# Fitting a nanobody to the thioesterase YigI

A surface that mixes oily side chains with polar and charged ones poses a chemical problem: a binder must cover the former without stranding the latter away from water. Here the surface belonged to the medium/long-chain acyl-CoA thioesterase YigI, and the binder was a nanobody. All structures and effects on binding came from computational prediction, not measurement.

Target: MDMTELGRQVLASQPFSVKLGAELLRLEDGEAELKLPLTRDLLQQHGYAHGGVVSYLADNALTFAGGSALGPDVLTAEFKINYMKGARGEALLARAHTLNSGRRMAVVQCTVYAIQNSGEEVPCAVAQGTIVTRT

Starting nanobody: QVQLVESGGGLVQAGGSLRLSCAASGFTFGNPVDHWYRQAPGKEREWVAAIGYAGSYIHYADSVKGRFTISRDNAKNTVYLQMNSLKPEDTAVYYCNVLIFIGLFNYYEYWGQGTQVTVSS

In silico complex, binder last:
């Protein structure tokens, strides 16, 4: 079973991710790509994706990316997100890349895009965080 | 302790149908991902289908798509494999497999004892 397929099963085992409808598109050594279709339940009152949904996707993408670099038992220690634009589109796409990894920690960066009807990807948030192994 | 018991195997003519069950006993934690595997005599065990606990993650091997349907009844802690349009090449021992994730990419794995399916031409 390859890394992406294992990651899809991990995602399927996460109740919150299943509830939101997150999909793992790619998981390779230190990199992750997650997609989240924007259903009505994920929107705030003005029709943009709720900021909590944007931050959820960034957080999960950072953790998947960092975990693929560090090993099987990791969690997010912290992250910061900057909401650059209101996220409106058919779906959110989070692309995460490990910037540096050691034995117990990885520094990971993520950009969240809003995918338009045309297929265009519009950056809407950027995040960086620390992923750590459990002791 | 988790135990998996498969049932529903047997002898069936080509074109026929069978429904396999995998009943879990013992307490499980987390939201398992269930699989069916099969092994024909003299061949390697091959993956057949997968289902997540909530039922939204469902996948099939190409060789069975459109003929087999995986489902689950969480109240009975049971996973099913409905096998239609059976072919002689579906003859195998069918195994239930469960992954219970306890961290990112860290999991317990459980296997059943298997149930024989024989499809005669």
């Amino acid at each position: 079973m390859d890394m992406t397929e294992l990651g899809r099963q991990v995602l399927a085992s996460q109740p919150f991710s299943v509830k939101l409808g997150a999909e793992l598109l790619r998981l390779e050594d230190g990199e992750a790509e997650l997609k989240l279709p924007l259903t009505r339940d994920l929107l705030q009152q003005h029709g943009y994706a709720h900021g909590g949904v944007v931050s959820y996707l960034a957080d999960n993408a950072l953790t998947f990316a960092g975990g693929s670099a560090l090993g099987p038992d990791v969690l997010t220690a912290e992250f910061k997100i900057n909401y650059m634009k209101g996220a409106r589109g058919e779906a959110l796409l989070a692309r995460a890349h490990t910037l540096n990894s050691g034995r117990r920690m990885a520094v990971v960066q993520c950009t969240v895009y809003a995918i338009q009807n045309s297929g265009e990807e519009v950056p809407c948030a950027v995040a960086q965080g620390t992923i750590v192994t459990r002791t | 302790q988790v135990q998996l018991v498969e049932s529903g195997g047997g002898l069936v003519q080509a074109g026929g149908s069978l429904r396999l069950s995998c009943a879990a006993s013992g307490f499980t934690f987390g939201n398992p991902v269930d699989h069916w595997y099969r092994q024909a005599p003299g061949k390697e065990r091959e993956w057949v289908a997968a289902i997540g606990y909530a039922g939204s993650y469902i996948h099939y091997a190409d060789s069975v798509k459109g003929r087999f349907t995986i489902s689950r009844d969480n109240a009975k802690n049971t996973v099913y494999l409905q096998m239609n349009s059976l072919k002689p090449e579906d003859t195998a021992v069918y195994y239930c497999n469960v992954l219970i994730f306890i961290g990112l990419f860290n999991y317990y794995e459980y296997w059943g004892q298997g149930t024989q399916v024989t499809v005669s031409s």

Residues are numbered sequentially along each chain, not by an antibody convention. Every edit was in the binder, and the starting design served as the first running best.

## G103→V

G103, in CDR3, only grazed target P72 and D73. The valine mutant was predicted to outperform the running best, and the edit was kept. V103 rested against target D73, V74, L75 and R134, so the gain probably came from covering surface that glycine could not reach.

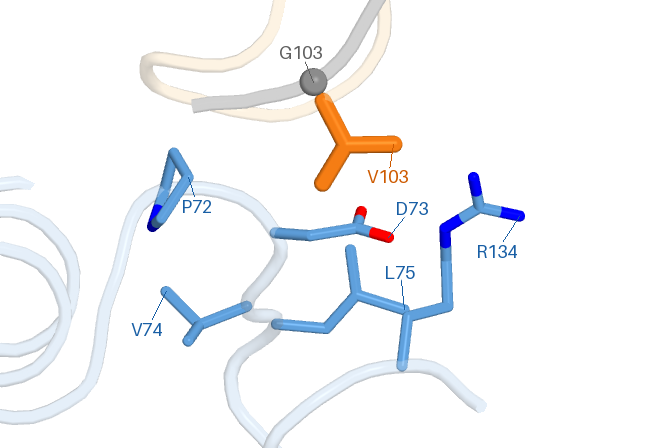
G103→V beside target P72, D73, V74, L75 and R134, with the old side chain gray, the new one orange and target residues blue, as in all close-ups. Only one of the repeated predictions is pictured each time, with dashes for its possible hydrogen bonds; the description keeps to bonds found in a majority of the models.

## V33→A, F101→L and N106→K

V33 in CDR1 touched target Q9. In CDR3, F101 lay against target L6, Q9, V10 and S13, while N106 met target P72 through packing and a backbone hydrogen bond. These edits were expected to lower affinity sharply and were discarded. No reliable binding geometry emerged. Shrinking two nonpolar side chains may have loosened the hold on the target helix, though the added charge could also have mattered.

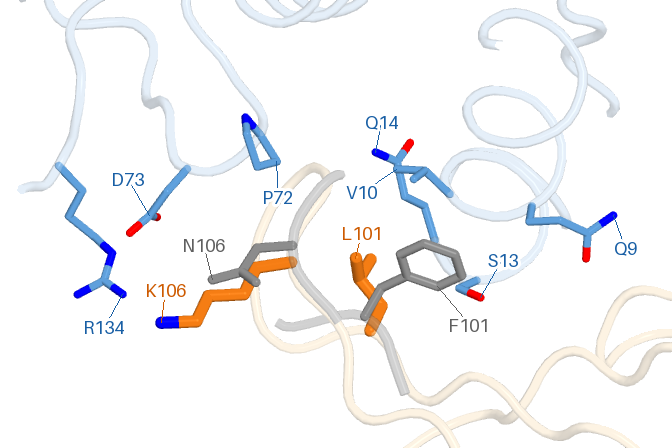
F101→L and N106→K near target Q9, V10, S13, P72 and D73.

## A54→N, L99→Y and F105→L

A54 in CDR2 brushed target V18, and L99 in CDR3 brushed target M1 and Q9. F105, also in CDR3, nestled among target L6, V10, L27, F64, G67 and P72. Relative to the running best, predicted affinity fell steeply, and the mutant was dropped. Its placement was uncertain. Leucine may have underfilled the hydrophobic pocket, but that edit was not tested alone.

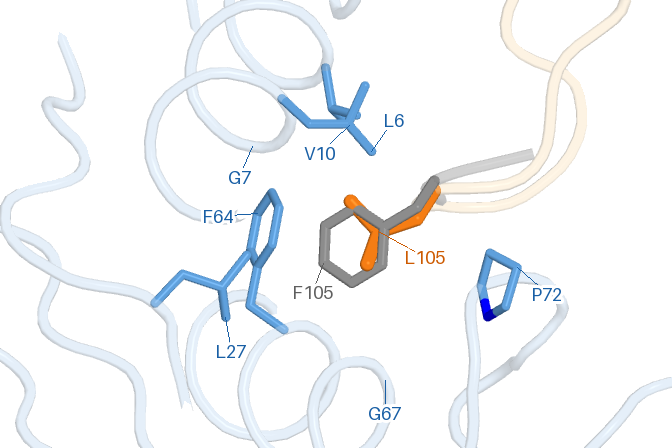
F105→L among target L6, V10, L27, F64, G67 and P72.

## N31→E

N31, in CDR1, leaned on target S13. Glutamate yielded a binder computed to be about equivalent to the running best, so N31 stayed. E31 touched target P15 instead, apparently trading one modest contact for another.

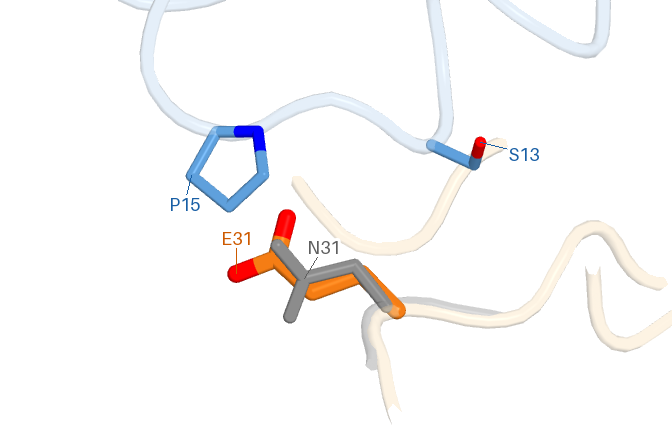
N31→E beside target S13 and P15.

## Y107→D

Y107, in CDR3, covered target L6. The prediction for aspartate was a severe impairment, and tyrosine was retained. The mutant could not be positioned with confidence. A short, charged side chain is a poor partner for leucine, which may explain the loss.

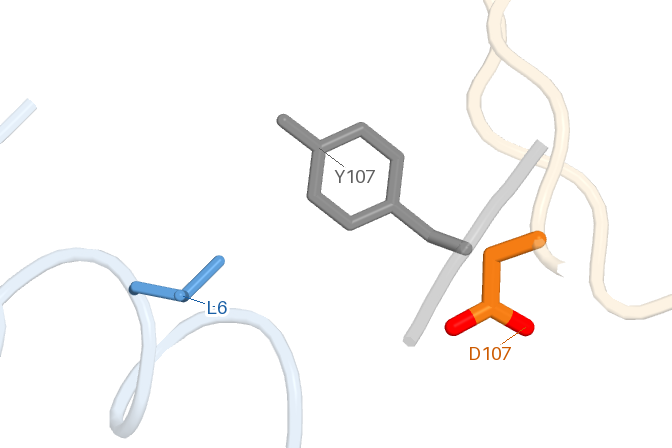
Y107→D near target L6, with the mutant laid onto the earlier design's pose.

## N31→W, V33→I and S56→T

N31 touched target S13, V33 touched target Q9, and S56 in CDR2 skimmed target V18. With these edits, the modelled complex seemed far more tightly bound, and it became the running best. W31 spread across target S13, P15 and V18, I33 reached target Q9, A12 and S13, and T56 remained peripheral. Broader nonpolar coverage by CDR1 was the likely cause, although the individual contributions were not separated.

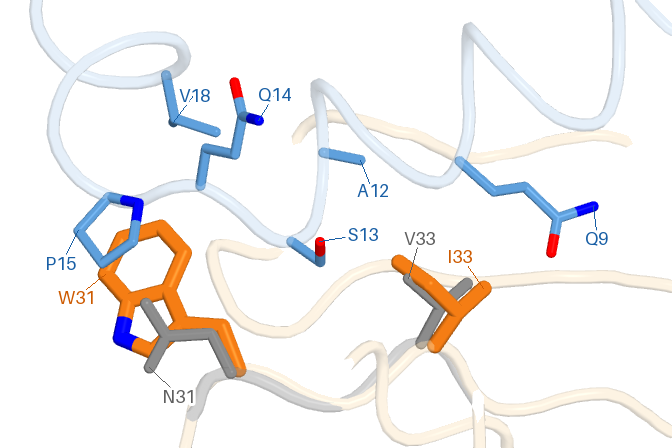
N31→W and V33→I against target Q9, A12, S13, P15 and V18.

## W31→I, I33→S and Y57→F

W31 and I33 held the contacts just described. Y57, in CDR2, hydrogen-bonded to target E5 and lay along target R8, Q9 and A12. This mutant was predicted to underperform the running best by a wide margin and was set aside. No dependable pose was found. The edits reduced CDR1's bulk and removed the tyrosine hydroxyl, and either loss could have been costly.

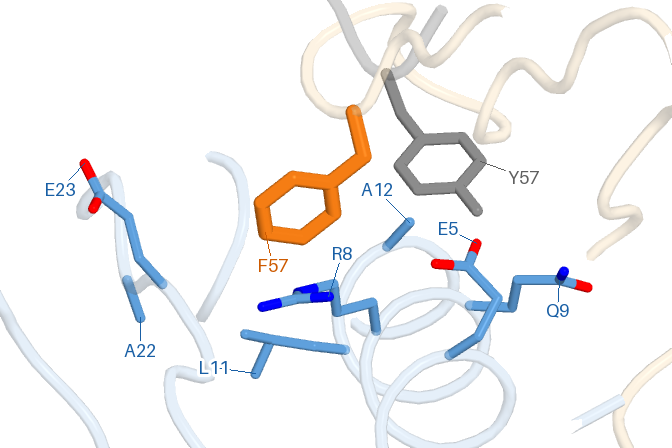
Y57→F near target E5, R8, Q9 and A12.

## V103→G, L104→F and Y108→E

Within CDR3, V103 touched target D73, L75 and R134, L104 sat against target T63, F64 and V74, and Y108 had no lasting target contact. The edits were expected to raise affinity, and all were carried forward.

G103 again only grazed the target, and E108 stayed clear. F104 kept leucine's partners, added target V10 and made a backbone hydrogen bond to target P72. The larger ring plausibly filled this space better, though it was not tested alone. Valine at 103, useful earlier, was dispensable in this combination.

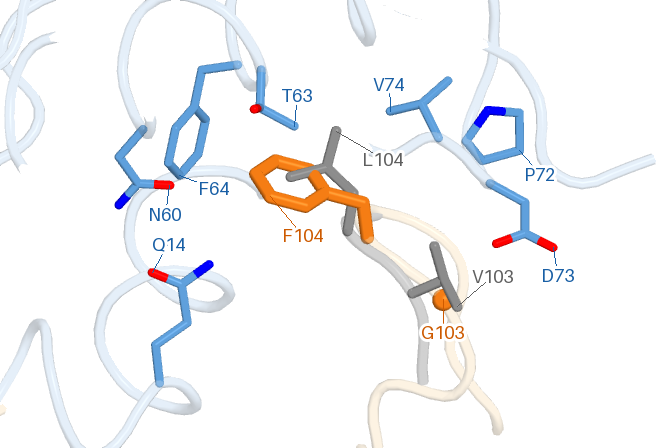
L104→F and V103→G near target T63, F64, P72, D73 and V74.

## A54→I, G103→I and F105→Y

A54 and G103 made only glancing contacts, whereas F105 occupied the pocket beside target F64. Predicted affinity dropped far below that of the running best, which stood.

I54 made no stable contact, I103 met target D73 and R134, and N106 picked up target D73. Y105 stayed in the pocket, added target M3 and hydrogen-bonded to the backbone of target F64. However, F104 lost its backbone bond to target P72. The added bulk or buried hydroxyl may have strained the loop, but the contacts did not fully explain so large a loss.

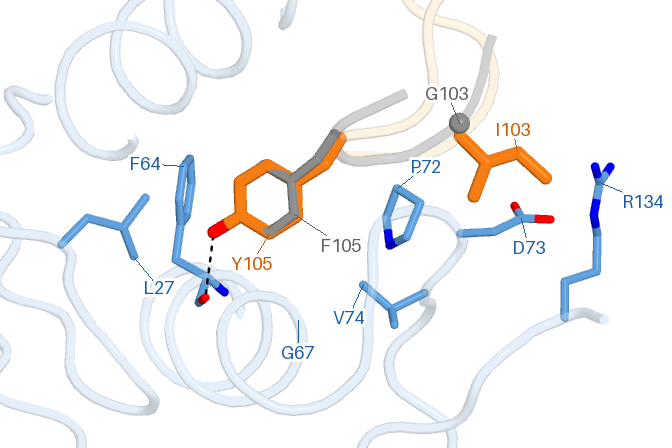
F105→Y and G103→I near target L27, F64, G67, P72, D73 and R134.

## W31→N, I33→V and F104→L

W31 covered target S13, P15 and V18, I33 met target Q9 and A12, and F104 touched target V10, T63, F64 and V74. Restoring the starting residues yielded a looser predicted binder, which was not kept. Contacts with target V18, A12 and V10 disappeared from the respective positions. N31 gained a hydrogen bond to the backbone of target S13, and F105 reached target M3, but these apparently did not repay the lost packing.

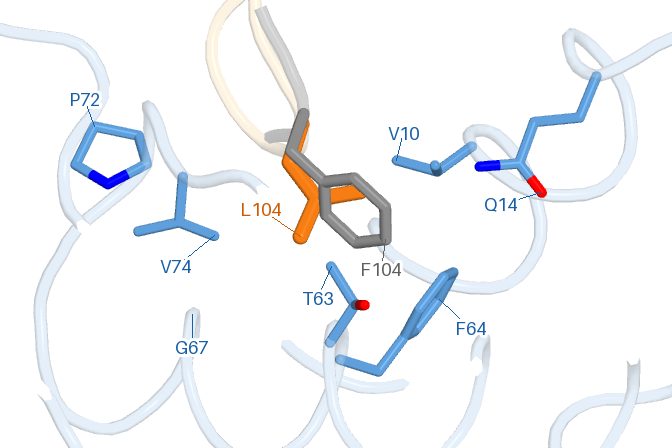
F104→L near target V10, T63, F64, P72 and V74.

## W31→N, T56→S and Y107→F

W31 spanned target S13, P15 and V18, T56 skimmed target V18, and Y107 now touched target M1 and L6. The computed verdict was a probable impairment, and the running best remained. N31 fell short of target V18, F107 kept only target L6, and S56 changed little. Reduced coverage at 31, 107 or both was the likely cost.

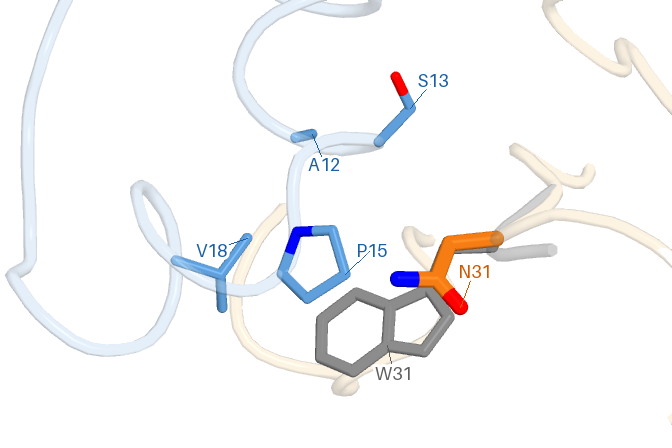
W31→N beside target A12, S13, P15 and V18.

## G103→H, F104→W and F105→V

G103 lay near target P72 and D73, while F104 and F105 both pressed against target V10 and F64. With these edits, the modelled complex seemed much more loosely bound, and none was adopted. Its geometry was unresolved. Crowding at 103 and 104, or a cavity at 105, could have spoiled the fit.

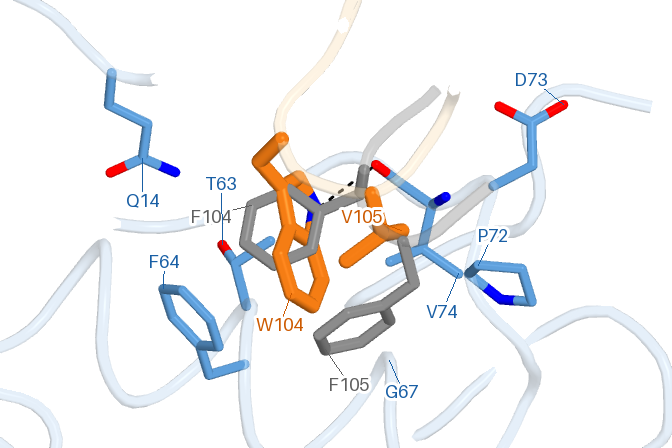
F104→W and F105→V near target T63, F64, G67, P72 and V74.

## F101→M, F104→L and F105→D

All three phenylalanines touched target V10, within a patch that included target L6 and F64. This mutant was predicted to bind far more weakly than the running best and was abandoned. It lacked a credible pose. Besides losing three rings, it introduced a carboxylate at a position that had faced an oily pocket, where shedding water would probably be expensive.

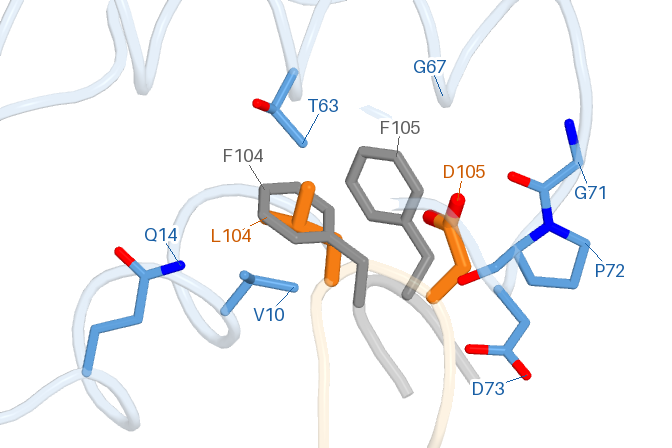
F104→L and F105→D near target V10, T63, G67 and P72, with the mutant laid onto the earlier design's pose.

## W31→K

W31 lay over target S13, P15 and V18. Lysine was expected to lower affinity greatly, so tryptophan stayed. K31 made no persistent target contact. Asparagine and glutamate had at least touched this patch, so the flexible, positively charged chain probably forfeited the ring's packing and offered nothing in return.

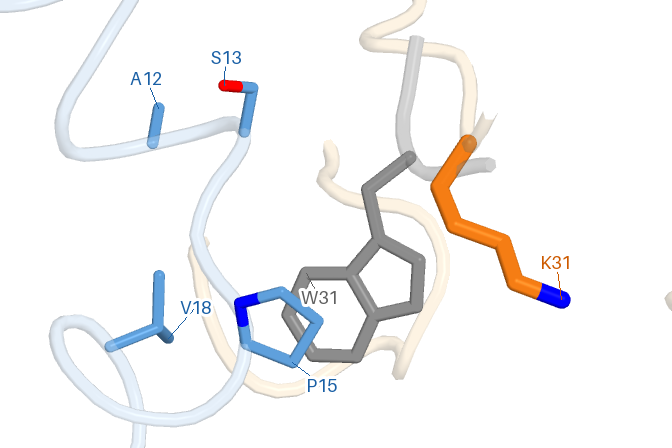
W31→K beside target A12, S13, P15 and V18.

## L99→Y, F105→I and Y107→W

L99 brushed target M1 and Q9, F105 filled its pocket, and Y107 covered target M1 and L6. Relative to the running best, computed affinity was much reduced, and the edits were rejected. No trustworthy arrangement emerged. Branched isoleucine may have fitted the pocket poorly, or the larger rings may have crowded the loop.

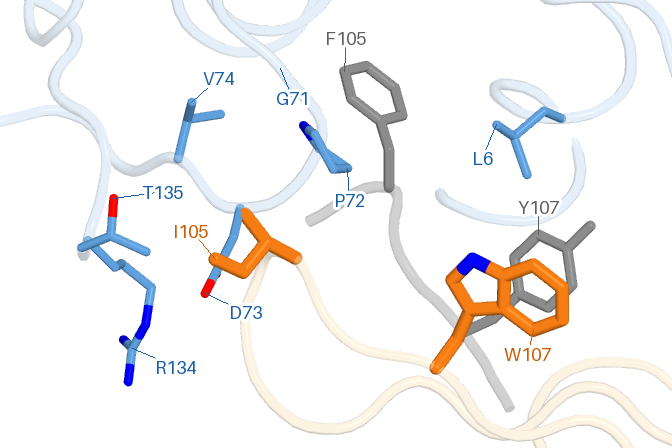
F105→I and Y107→W near target L6, P72, D73 and V74, with the mutant laid onto the earlier design's pose.

## What this target wants

The best design overall carried N31→W, V33→I, S56→T, L104→F and Y108→E. Its interface was modelled with confidence, and it was predicted to bind far better than the starting nanobody.

Final nanobody: QVQLVESGGGLVQAGGSLRLSCAASGFTFGWPIDHWYRQAPGKEREWVAAIGYAGTYIHYADSVKGRFTISRDNAKNTVYLQMNSLKPEDTAVYYCNVLIFIGFFNYEEYWGQGTQVTVSS

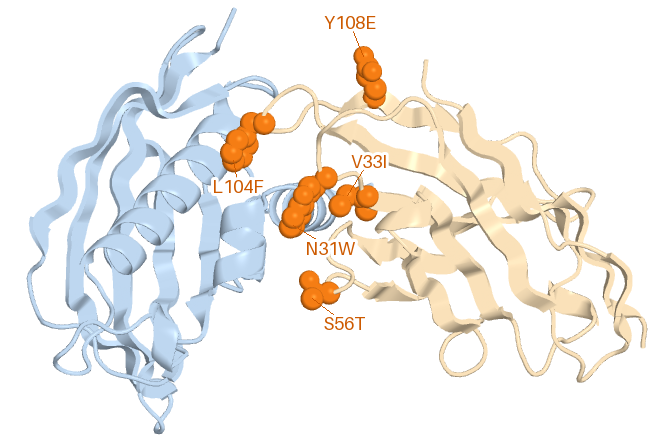
The whole final complex, with the target pale blue, the binder pale orange and side chains that differ from the start as orange spheres.

The predictions favored an aromatic CDR3. Binder F101, F104 and F105 covered the hydrophobic patch around target L6, V10 and F64, with the latter two also bonding to the backbone of target P72, while binder Y107 covered target M1 and L6. In CDR1, they favored a broad ring at 31 over target P15 and V18, together with isoleucine at 33 against target Q9 and A12. Binder H35 and Y57 supplied hydrogen bonds to target Q9 and E5, respectively, although their individual worth was not established.

The clearest edits to avoid were lysine at binder position 31 and aspartate at 107, each predicted to be very damaging alone. Every mutant that replaced binder F105 also fared much worse in the predictions, though always alongside other edits, making phenylalanine the prudent choice there.